A nanobody against a Pontibacter helix-turn-helix protein

The surface this nanobody covers, on a helix-turn-helix domain-containing protein from Pontibacter, combines helices, loops and the start of the chain, with hydrophobic side chains alongside arginines. All the structures and binding outcomes that follow come from a model, and none has been measured.

The target sequence is MLTPHKTISVPQQLGIKLSYLAEQLDCTNETLLNNIKRDPKHRLYLKAFKIGPKEYRVNWEDAVDFIRRNTVGVEINLQQPEFKKSA

The starting nanobody is EVQLVESGGGLVQPGGSLRLSCAASGFTFSTYAMAWFRQAPGKEREFVAESLIVDRPYYGASVVGRFTMSRDDSKNTVYLQMNSLRAEDTAVYYCAALRVNSFSGDYDYWGQGTLVTVSS

The predicted pose of the binder on its target:
Amino acid sequence: MLTPHKTISVPQQLGIKLSYLAEQLDCTNETLLNNIKRDPKHRLYLKAFKIGPKEYRVNWEDAVDFIRRNTVGVEINLQQPEFKKSA
Amino acid sequence: EVQLVESGGGLVQPGGSLRLSCAASGFTFSTYAMAWFRQAPGKEREFVAESLIVDRPYYGASVVGRFTMSRDDSKNTVYLQMNSLRAEDTAVYYCAALRVNSFSGDYDYWGQGTLVTVSS
């Protein structure tokens, strides 16, 4: 559970790991998995895409939307991805 | 001791209006999201509305445009203005509270409910 006035870092990438988002939101992976499975009309619904069994990723815009809908007094810091690895 | 007490339910004709109230005590009201749910007989409990802060309520798709939620932190009270009521709005309406910035969806406190019946 986040305290008011906390800043959350969201990298501007298409496939944020669920574990990264859980760490930023100070919650468990299981909590976010439950939110992915909710009815899409629920405010706690987290839009994600599946890349394997039990493996989900979240686009940065969907992460920002989820945070904005569900927090009070929290700031979002949009970051460029820090990874500079050759393909 | 936490208490959530709903009031304002009753019998109303289709197209009519009702205003529900929920008076809260026993916790710091300003640190809680307040919500309305409803449950019709034999159906699962349905999300109706939630206010995380005074000026930003969320609504369920079945009620958006017809219901308006408000909260008055100075009176520890939330309201649900229900307009253009339909038979399918018949349900027991519950007030609920969840500490802000929680993502579990497990509301901490629930009221006893108030019955709304929409019938000709």

Numbering runs sequentially along each chain, without an antibody scheme. The binder meets the target through CDR2 and CDR3, and the starting design is our initial running best.

We begin with R56F in CDR2 and N101D in CDR3. R56 hydrogen-bonds to the backbone of target T71, while N101 lies against target L2 and T71 and bonds to the backbones of L2 and V72. The variant is predicted to bind far more weakly, and the model cannot place it reliably. Both mutations remove side-chain hydrogen-bond donors, which may be the problem.

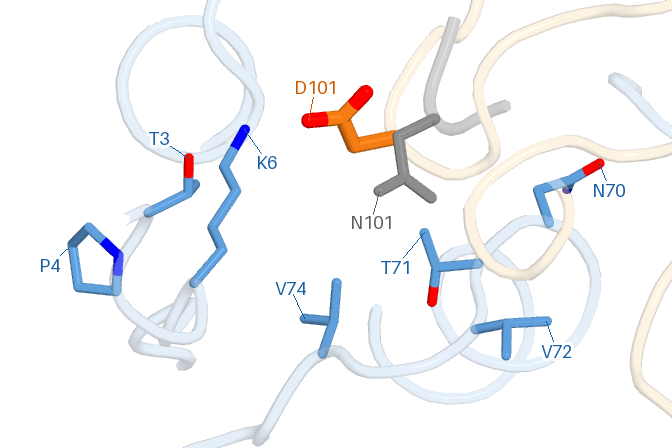
N101D near target T71 and V72, with the old side chain gray, the new one orange and target residues blue. Here and below, any dashes link polar atoms that lie close in one sampled model; some don't hold up in repeat predictions, and the text doesn't count them.

Next come E50M and F103N. In CDR2, E50 forms a salt bridge with target R43. In CDR3, F103 nestles among target L2, L25, F66, N70 and T71, its backbone bonding to N35. This pair underperforms badly in silico, with no dependable pose. Losing either the charge pair or the hydrophobic ring could be responsible.

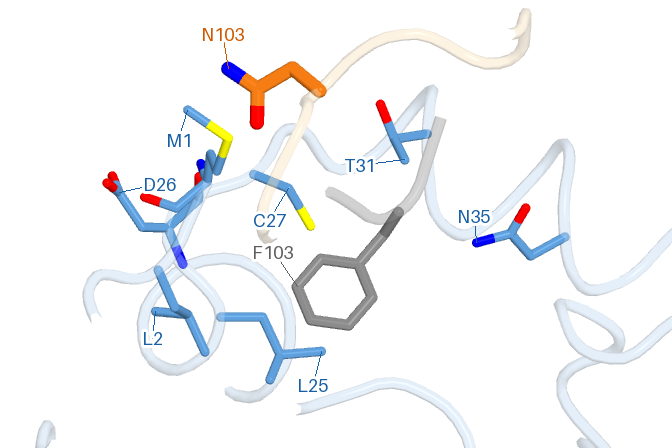
F103N near target L2, L25 and N35, with the variant laid onto the earlier pose.

Now consider A33I and I53T. A33, in CDR1, has no consistent target contact, and I53, in CDR2, rests on target V72. The variant is predicted to bind more tightly and becomes the running best. I33 grazes target R43, and the smaller T53 still meets V72. These modest differences do not reveal which mutation helps.

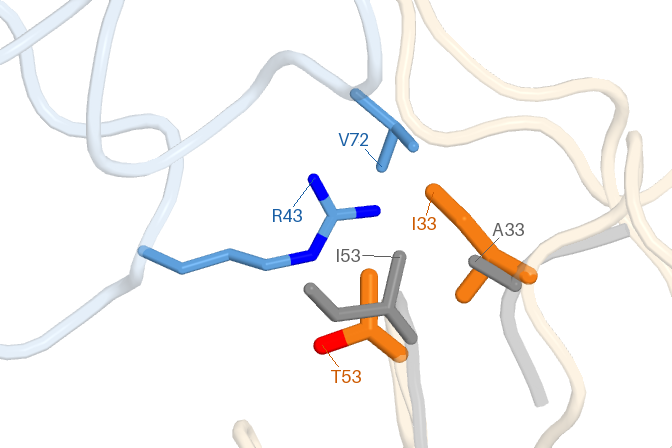
I53T and A33I with target R43 and V72.

Y58F and S104W follow. In this design, Y58 of CDR2 hydrogen-bonds to the backbone of target K41, and the backbone of CDR3's S104 bonds to target R38. Together they are predicted to diminish binding sharply, leaving the pose uncertain. Phenylalanine lacks the tyrosine hydroxyl, and tryptophan may crowd the space serine occupied.

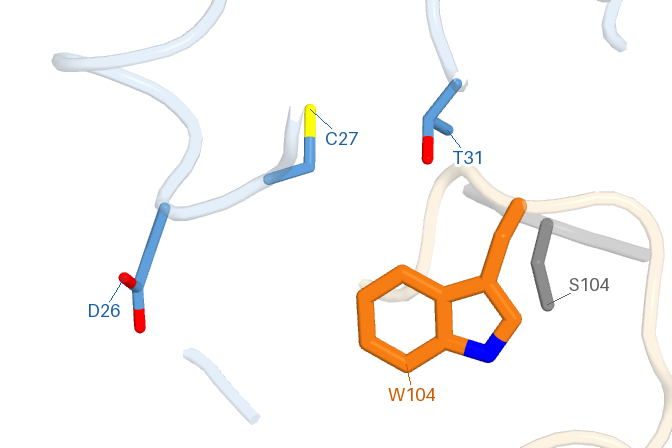
S104W near target D26, C27 and T31.

In CDR3 we have V100R with F103I. V100 contacts target V72, and F103 sits in its pocket, which now includes target C27. The combination is computed to be very unfavorable and yields no reliable placement. A charge facing valine and the loss of the ring are both plausible causes.

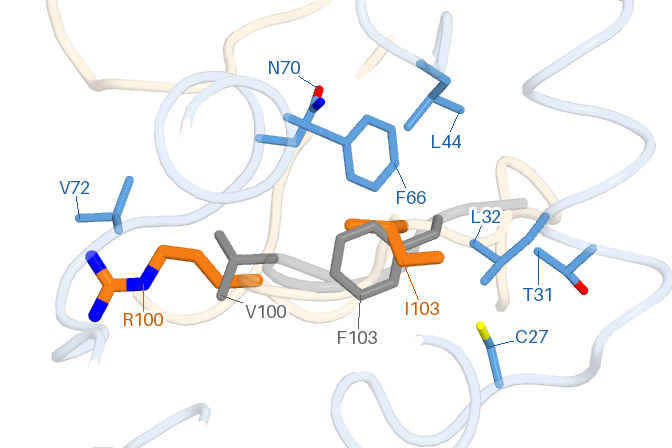
F103I and V100R with target C27, F66, N70 and V72.

I33D changes only the binder residue that brushes target R43. It is predicted to bind much more weakly, with no convincing pose. An acid near arginine looks attractive, but alanine and isoleucine are both tolerated here, suggesting that a charge is costly, perhaps because the binder's E50 already pairs with R43.

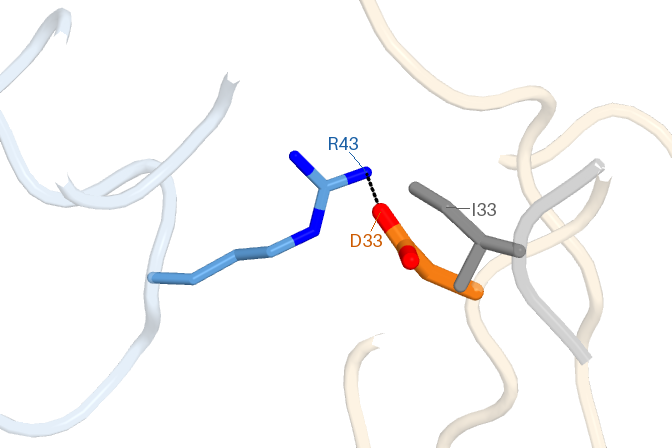
I33D beside target R43.

Y58F and F103I together alter the tyrosine bonded to target K41 and the ring seated against L25 and F66. The variant underperforms by a wide margin in silico and has no settled position. By itself, this cannot separate the hydroxyl's role from the ring's.

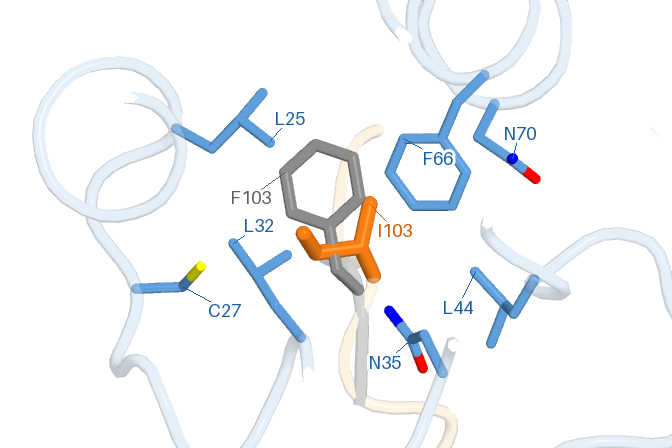
F103I near target L25, C27, F66 and N70.

Now take F103I alone, at that same pocket. It is predicted to diminish binding greatly, and no trustworthy pose emerges. Hydrophobicity is evidently not enough, and the flat ring probably fits in a way that branched isoleucine cannot. This mutation could therefore account for both earlier losses that included it.

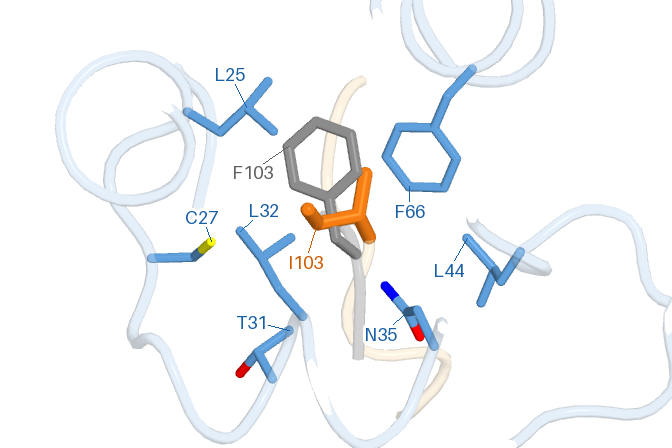
F103I near target L25, T31, N35 and F66.

R56T comes with F103M. R56 now bonds to the backbones of target R68 and T71, while F103 occupies the pocket. The pair is computed to be strongly unfavorable, without a credible pose. Threonine is probably too short to reach that backbone, and flexible methionine may not replace a rigid ring.

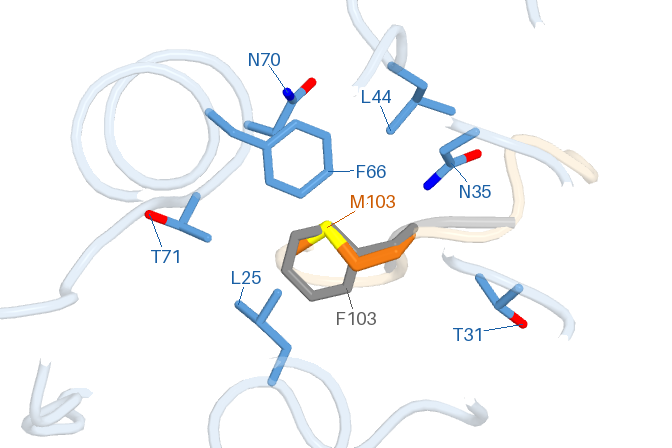
F103M near target L25, L44, F66 and N70.

S102T changes a CDR3 serine that only skims target M1 and L44. It is predicted to boost binding and joins the running best. T102 lies more fully against M1, so the added methyl group likely supplies useful hydrophobic contact.

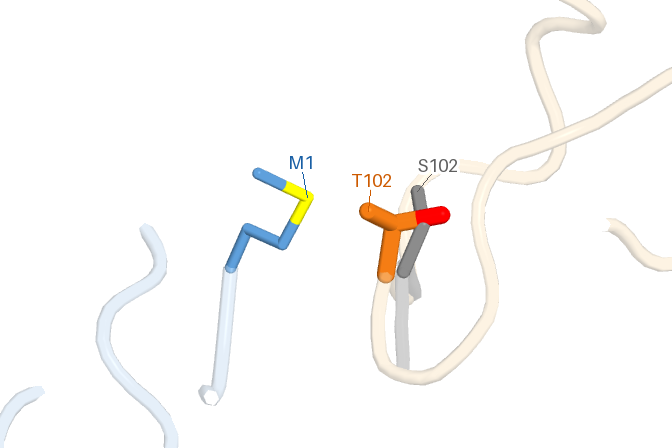
S102T beside target M1.

We turn to Y58H with F103I. Y58 now leans on target R43, and F103's contacts extend to target L44. The variant is predicted to bind far more weakly, and its pose is unresolved. Since F103I was so costly alone, we learn little about histidine.

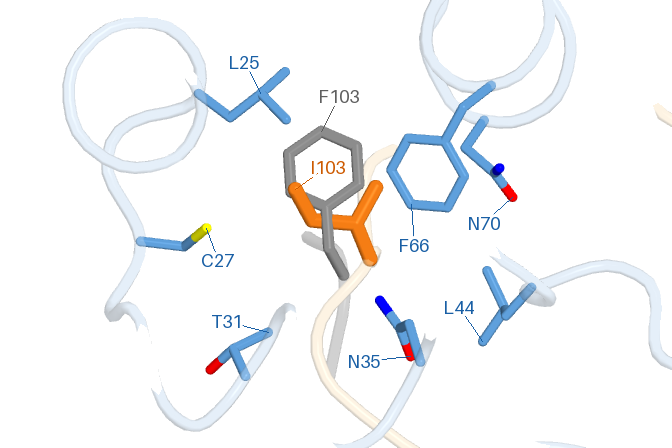
F103I near target L25, C27, L44 and F66.

R56H and R99N replace the binder arginines that meet, respectively, the backbone of target R68 and T71 and the side chain of target M1. They underperform heavily in silico, and the model finds no firm placement. Both replacements are shorter and may fall short of their partners.

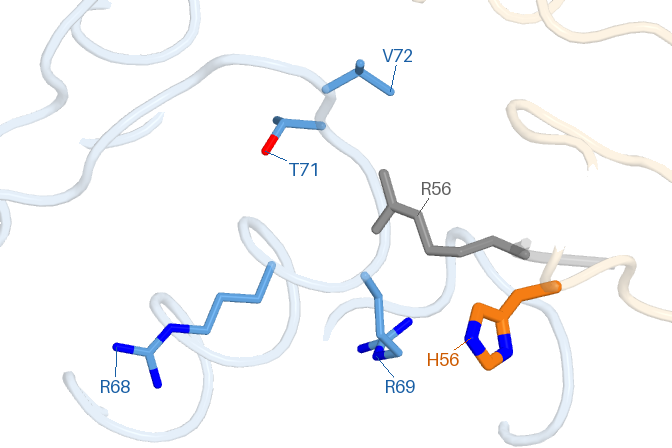
R56H near target R68 and T71, with the variant laid onto the earlier pose.

Y58D and T102K change the residues resting on target R43 and M1, respectively. This variant is computed to be highly unfavorable. Neither new side chain holds a consistent contact, and the binder's N101 loses its hydrogen bonds to target L2. The charges seem to be poor substitutes for close packing, though their effects cannot be separated.

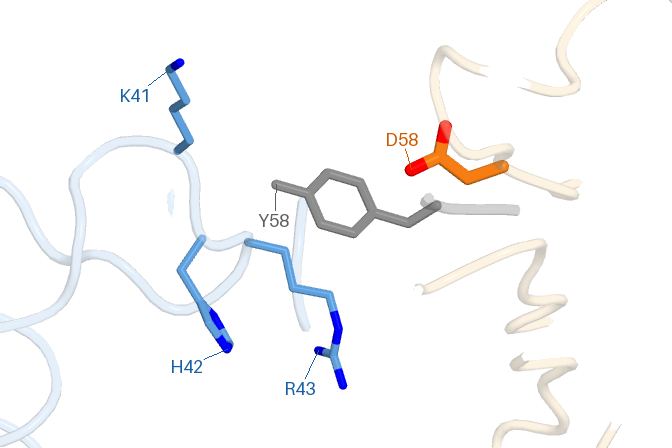
Y58D near target K41, H42 and R43.

R56M and R99L act on the arginine bonded to target R68 and T71 and the one lying along M1. They are predicted to diminish binding. L99 still meets M1, but M56 makes no lasting contact. The lost backbone bonds are the likelier cause, as methionine's side chain cannot donate them.

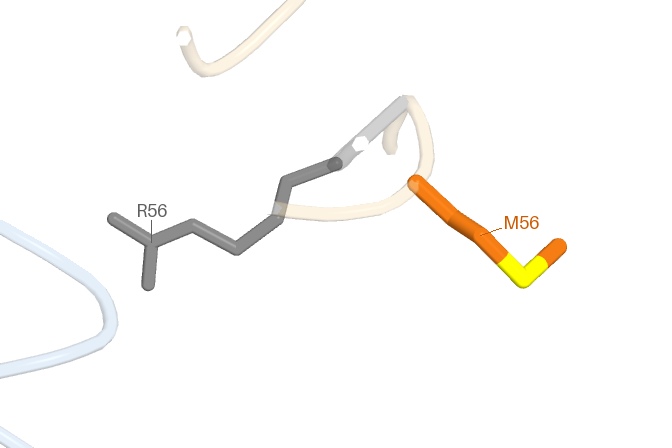
R56M, with the old binder laid onto the new pose and no target residue close enough to draw.

Next are P57L in CDR2 and Y107V in CDR3. P57 has no regular target contact, and Y107 only brushes target R43. The variant outperforms in silico and becomes the running best. Neither new residue consistently touches the target, but the binder's Y58 gains a hydrogen bond to the backbone of target R69. Removing the neighboring proline may let CDR2 adjust, although neither mutation is tested alone.

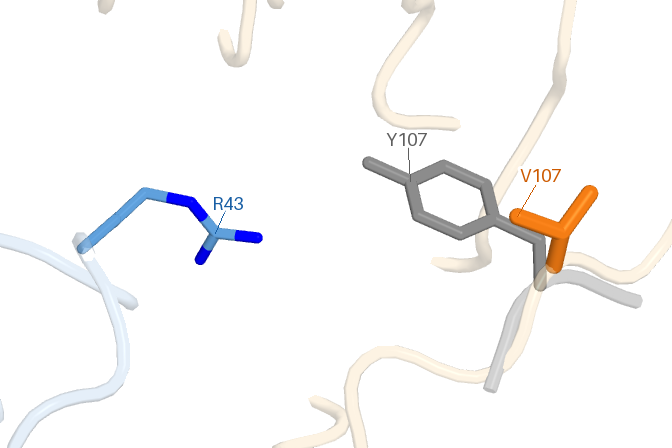
Y107V near target R43.

F103V replaces the ring surrounded by target L2, L25, C27, L44, F66, N70 and T71. It is predicted to bind more weakly. V103 keeps the backbone bond to N35 but packs only against C27 and F66. The binder's R99, V100 and N101 also lose their packing with M1, V72 and L2, respectively, suggesting that the ring positions the whole loop. The contacts do not explain why valine costs less than isoleucine did in an earlier design.

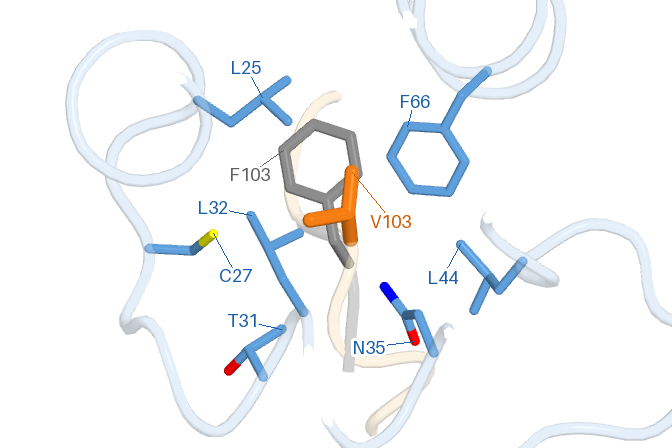
F103V near target L25, C27, N35 and F66.

The best design overall carries A33I, I53T, P57L, S102T and Y107V. It is predicted to bind much more tightly than the start, with moderate confidence in the modelled interface.

Its sequence is EVQLVESGGGLVQPGGSLRLSCAASGFTFSTYIMAWFRQAPGKEREFVAESLTVDRLYYGASVVGRFTMSRDDSKNTVYLQMNSLRAEDTAVYYCAALRVNTFSGDVDYWGQGTLVTVSS

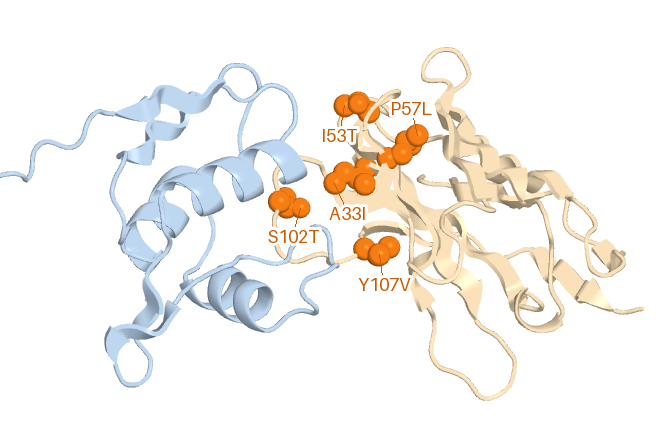
The final complex, with the target pale blue, the binder pale orange and side chains that differ from the start as orange spheres.

What does this target want? The predictions favor, above all, phenylalanine at binder position 103, filling the pocket around target L2, L25 and F66. Beside it they favor threonine at 102 against M1, with N101 and V100 engaging V72 and the backbone of S104 bonding to R38. In CDR2 they favor the acidic E50 and aromatic Y58 against target R43, and a long hydrogen-bond donor, R56, reaching the backbone of R68 and T71. Support for keeping 50, 56, 58, 100, 101 and 104 is less direct, since they changed only in paired mutations. The clearest things to avoid are aliphatic replacements for F103 and an acid at 33, with more tentative warnings against bulk at 104 and new charges at 58 and 100 through 102.